Scientist: The surface this nanobody covers on the addiction module toxin RelE, from Gammaproteobacteria, is built mostly from strands, with adjoining loops.

The target is: MMLKASWETPQQLKADIGTASILKGGRVVFNIGGNKYRVILSIRYEQQIAWVRFVGTHAQYDTVDAETI

The starting binder is: DVQLVESGGGLVQPGGSLRLSCAASGRTDSVFWMGWFRQAPGKEREFIGAILVLLGLTYYALSEKGRFTISRDNSKNTLYLQMNSLRPEDTAVYYCAASEGLILSFEDFGYWGQGTLVTVSS

This is the structural model for those sequences.
Amino acid sequence: MMLKASWETPQQLKADIGTASILKGGRVVFNIGGNKYRVILSIRYEQQIAWVRFVGTHAQYDTVDAETI
Amino acid sequence: DVQLVESGGGLVQPGGSLRLSCAASGRTDSVFWMGWFRQAPGKEREFIGAILVLLGLTYYALSEKGRFTISRDNSKNTLYLQMNSLRPEDTAVYYCAASEGLILSFEDFGYWGQGTLVTVSS
């Protein structure tokens, strides 16, 4: 699923969402729903698009490699 | 519970523009997606697009050709739909909706506004 994003740089994203974890290769991990869920996105900042790599509970997230999924 | 109230509908000429607003109130902290749908007379409700509230990411129905833009003002709990280059076939009741589901699924939109009528006619 391809999403439109407004962030131009990882620094802007981190300033906007301080709990986000910036990973290599344009990947970002978010905590959603008061830490119930994790979302991993791949972001192309130049094109301002994102796509979903992972959506799941905190426990399911612990079983995946955020950099390769 | 979440209450949604749309406004901004009305009569507009073909080629015109209109901005719809949706004011959200109540327990809005439980909402993951807010979206816009429309329903023309005698037709099924059609998804236009949605925004993931916490991240500001937008998703548009594949049938959209870039004429509509969804945005949100976090400070006012207000969702917007900017509609440009309007055509008679855009005539419909436009609905704001909210979902407490993390995954975007049209069946999970459980809160709906009353709708606002947009008529595109010369």

Numbering is sequential along each chain, without an antibody scheme. What is our evidence?

Colleague: Structures and binding effects alike are computed predictions, with no laboratory measurements behind them. Each step is compared with the best design so far.

Scientist: What do F32T in CDR1 and T58Q in CDR2 do together?

Colleague: The pair is inferior by the score. Binder Phe32 originally rests against target Ile32 and Gly33, while binder Thr58 forms a backbone-to-backbone hydrogen bond with target Lys4. The variant has no reliable predicted placement, and neither substitution can be blamed alone.

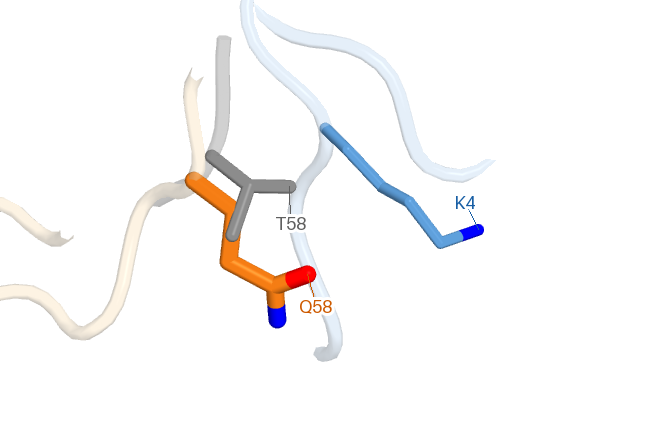
T58Q beside target Lys4, with the old side chain gray, the new one orange and the target blue. These views use one predicted model apiece and draw its polar contacts as dashes; the discussion ignores those that don't recur across predictions.

Scientist: And T58S alone?

Colleague: It is about level by the score, so threonine stays. Serine keeps the bond to target Lys4, which needs no side-chain atoms.

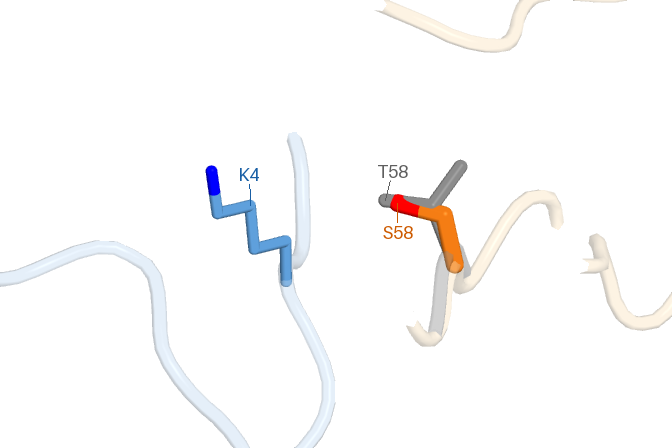
T58S beside target Lys4.

Scientist: What about Y59F in CDR2?

Colleague: That is inferior by the score. Binder Tyr59 lies against target Met1 and Leu3, and with phenylalanine the complex becomes uncertain. Only the hydroxyl is removed, which suggests it matters, though the contacts don't show how.

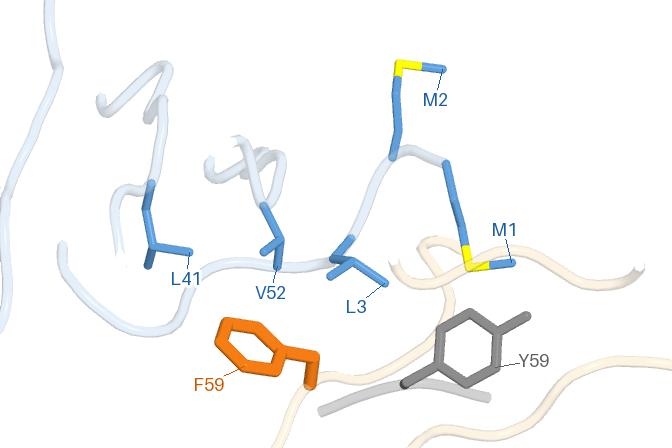
Y59F with target Met1, Met2, Leu3, Leu41 and Val52.

Scientist: How does T58V fare?

Colleague: It is superior by the score and is carried forward. The backbone bond to target Lys4 persists, so contacts don't explain the gain. Valine favors extended backbones and may suit pairing with that target strand.

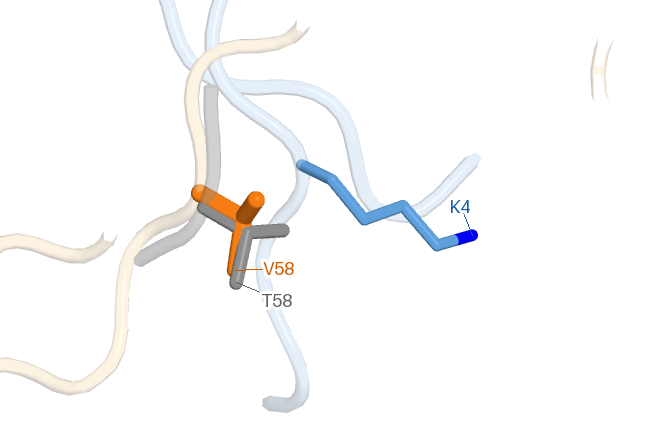
T58V beside target Lys4.

Scientist: What happens with G56R, also in CDR2?

Colleague: This step is superior by the score, and arginine is kept. Glycine only grazes target Lys4, whereas arginine forms a salt bridge with Asp16 on a target helix. Reaching that negative charge plausibly accounts for the gain.

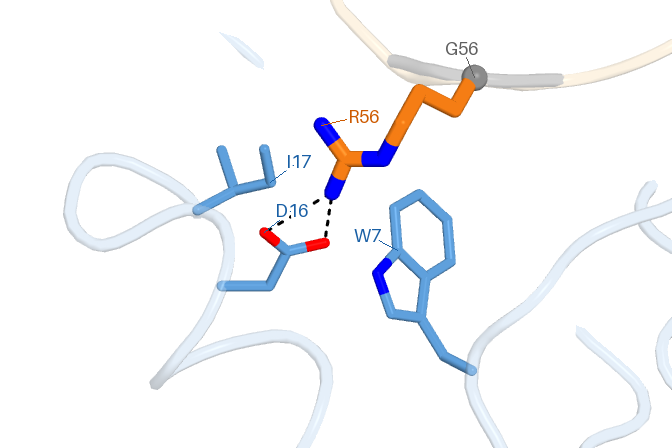
G56R with target Trp7, Asp16 and Ile17.

Scientist: And L102P in CDR3?

Colleague: Proline is inferior by the score. Binder Leu102 sits against target Tyr37 and Val55, while proline makes no lasting contact. Binder Ile103 picks up target Val55, apparently without making up for the loss.

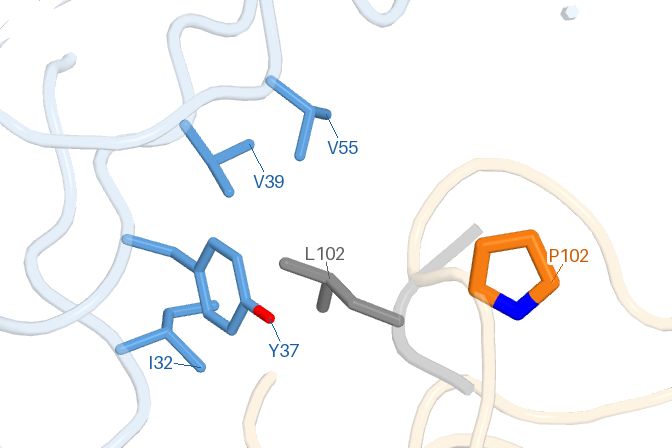
L102P with target Ile32, Tyr37, Val39 and Val55.

Scientist: What does L54V do in CDR2?

Colleague: By the score it is superior, so it joins the best design so far. Leucine merely brushes target Ile17 and Ile32, whereas valine settles against that Ile32. The shorter branched side chain seems to fit this spot more closely.

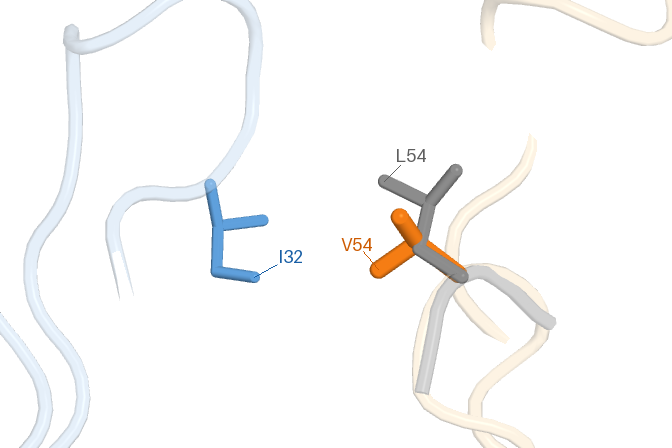
L54V beside target Ile32.

Scientist: And the same substitution next door, L55V?

Colleague: It is far inferior by the score. Binder Leu55 touches target Phe30 and Ile32, while valine touches target Ile17 and Phe30. Binder Val54 also loses target Ile32, and binder Phe32 trades target Tyr37 for Gly33. Shortening one side chain appears to unsettle its neighbors' packing.

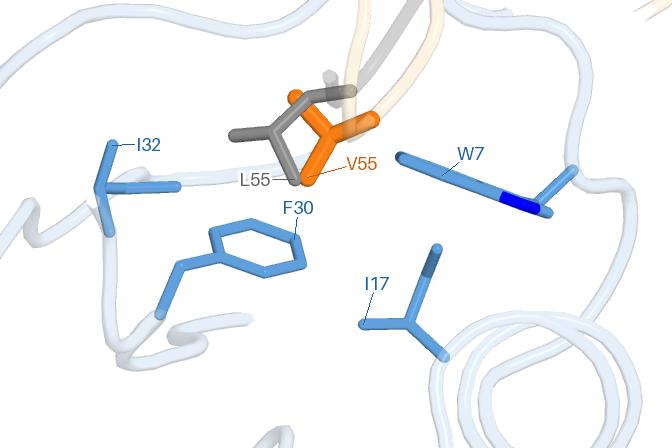
L55V with target Trp7, Ile17, Phe30 and Ile32.

Scientist: How about W33Y in CDR1 with Y59T?

Colleague: Together they are far inferior by the score, with no dependable model of the complex. Binder Trp33 and Tyr59 both contact target Met1, and Tyr59 also meets target Leu3. Smaller side chains may cover those residues poorly, but the two effects can't be separated.

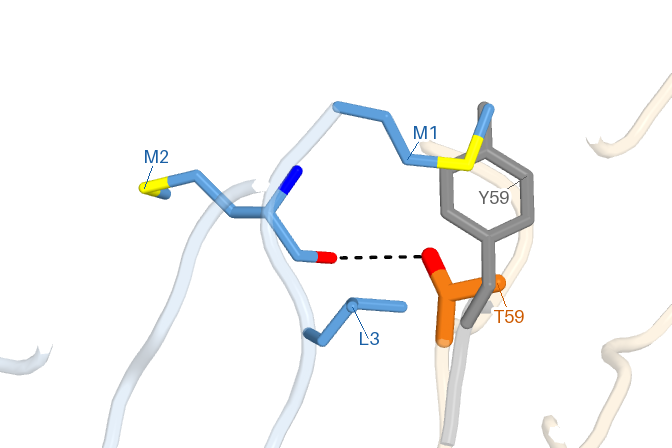
Y59T with target Met1, Met2 and Leu3.

Scientist: What comes of V54L with V58L?

Colleague: The result is inferior by the score, so both valines stay. Binder Leu54 only skims target Ile17, Ile32 and Gly33, binder Leu58 retains the bond to target Lys4, and binder Phe32 gains target Gly33. Looser packing at 54 agrees with the earlier L54V step, though position 58 may contribute.

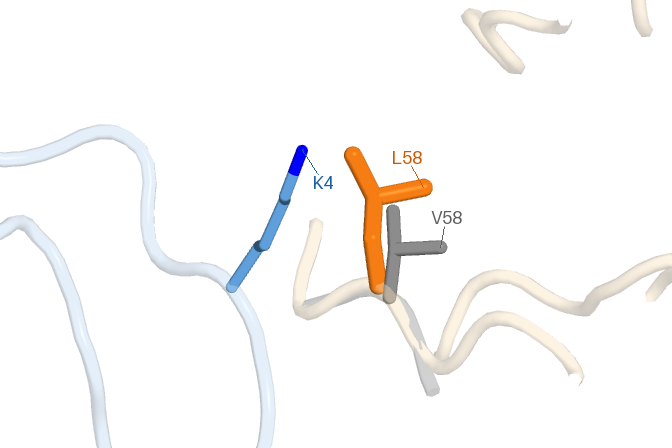
V58L beside target Lys4.

Scientist: And W33P?

Colleague: By the score it is far inferior, and the binder can't be placed with confidence. Proline removes the large ring lying on target Met1 and constrains the binder's backbone. Either could be responsible.

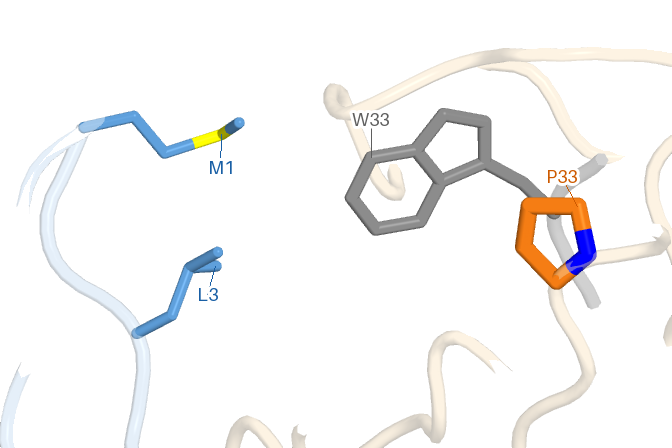
W33P with target Met1 and Leu3.

Scientist: What about W33M with L55W?

Colleague: This pair is far inferior by the score and leaves the binding geometry unresolved. Flexible methionine replaces the ring against target Met1, while bulky tryptophan replaces the leucine against target Phe30 and Ile32. This step alone can't apportion the damage.

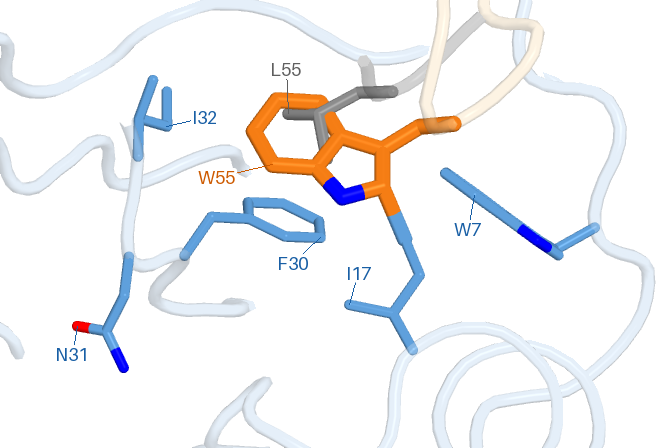
L55W with target Trp7, Ile17, Phe30, Asn31 and Ile32.

Scientist: How do L57Q and V58Y fare in CDR2?

Colleague: They are far inferior by the score, with no trustworthy arrangement predicted. Binder Leu57 nestles among target Leu3, Ala5, Trp7 and Leu41, a hydrophobic patch likely to disfavor polar glutamine. Tyrosine might also disturb the backbone pairing with target Lys4.

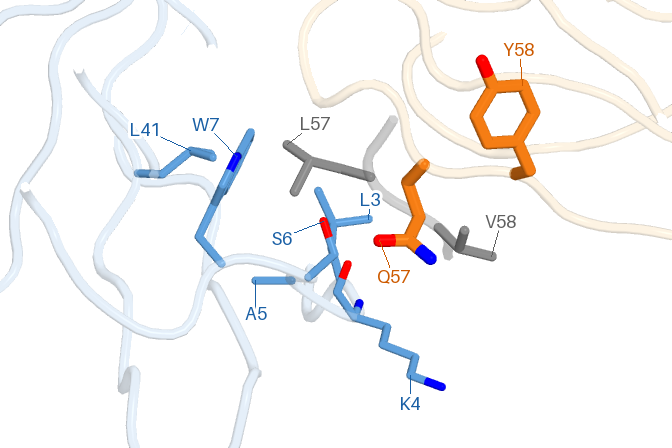
L57Q and V58Y with target Leu3, Lys4, Ala5, Trp7 and Leu41.

Scientist: And L55T with L102T?

Colleague: That combination is far inferior by the score, and its placement is uncertain. Binder Leu55 covers target Phe30 and Ile32, and binder Leu102 covers target Tyr37 and Val55. Shorter, more polar threonine probably serves one or both patches poorly.

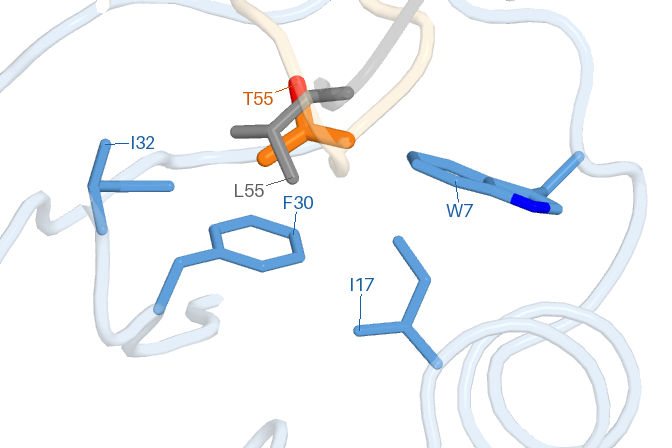
L55T with target Trp7, Ile17, Phe30 and Ile32.

Scientist: What does L57Y do?

Colleague: Tyrosine is far inferior by the score and yields no convincing complex. The space leucine fills among target Leu3, Ala5, Trp7 and Leu41 may not accept a larger ring with a polar tip.

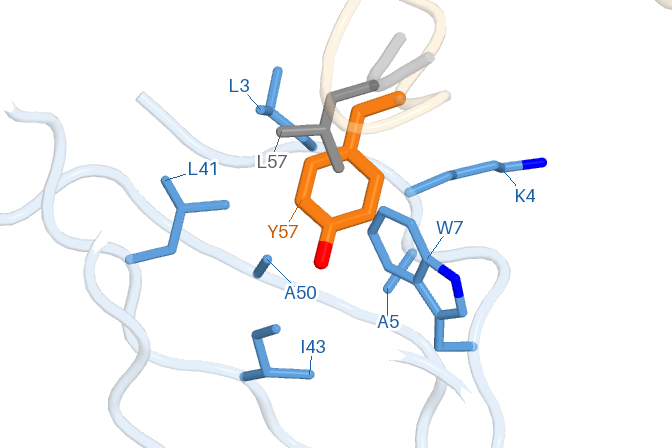
L57Y with target Leu3, Ala5, Trp7, Leu41, Ile43 and Ala50.

Scientist: What about V53I in CDR2 with F106E in CDR3?

Colleague: The pair is superior by the score, and both are kept. One adds a carbon, and the other swaps an aromatic ring for a negative charge. Neither position touches the target consistently before or after, so contacts don't explain the gain or assign the credit.

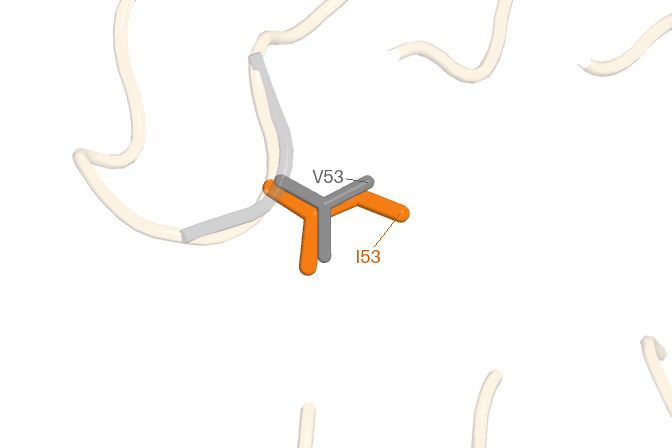
V53I, with no target residue close enough to be drawn.

Scientist: And L55W by itself?

Colleague: It is far inferior by the score, so leucine stays. With no reliable placement even though binder Trp33 is intact, tryptophan seems too bulky for the space beside target Phe30 and Ile32.

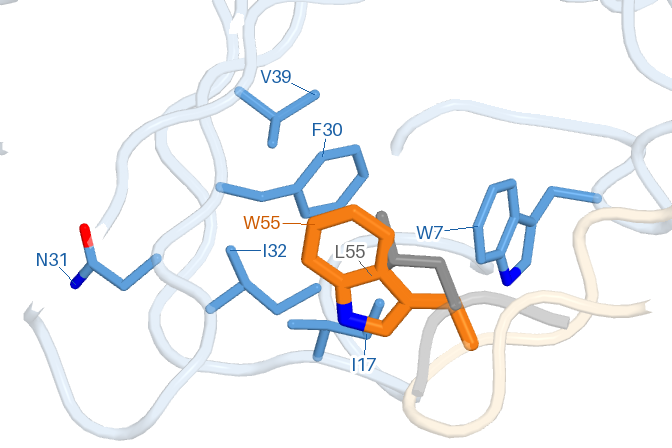
L55W with target Trp7, Ile17, Phe30, Ile32 and Val39.

Scientist: Which design is best overall?

Colleague: The one carrying V53I, L54V, G56R, T58V and F106E. It is far superior to the start by the score, and its interface is predicted with confidence.

Its sequence is: DVQLVESGGGLVQPGGSLRLSCAASGRTDSVFWMGWFRQAPGKEREFIGAILIVLRLVYYALSEKGRFTISRDNSKNTLYLQMNSLRPEDTAVYYCAASEGLILSEEDFGYWGQGTLVTVSS

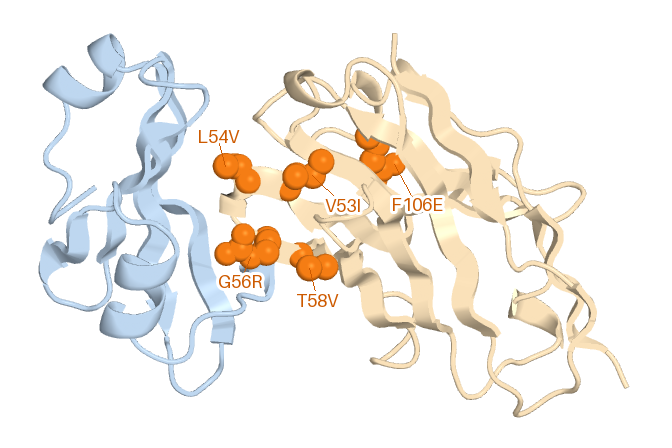
The whole final complex, with the target pale blue, the binder pale orange and side chains that differ from the start as orange spheres.

Scientist: So what does this target want from a binder?

Colleague: The predictions favor closely fitted hydrophobic side chains in CDR2: Val54 on target Ile32, Leu55 on target Phe30 and Ile32, and Leu57 among target Leu3, Ala5, Trp7 and Leu41. Alongside them, they favor arginine at 56 to reach target Asp16, and valine at 58, where the backbone pairs with target Lys4.

Around that center, the preferred binder keeps aromatic Trp33 and Tyr59, along with Leu104, near target Met1. Its Phe32, Leu102 and Ile103 together cover target Ile32, Tyr37 and Val55. Its Ile53 and Glu106 are favored only as a pair, for unexplained reasons.

The predictions argue against shrinking or enlarging binder Leu55, putting polar or bulky groups at 57, removing the Tyr59 hydroxyl, and placing proline at 33 or 102.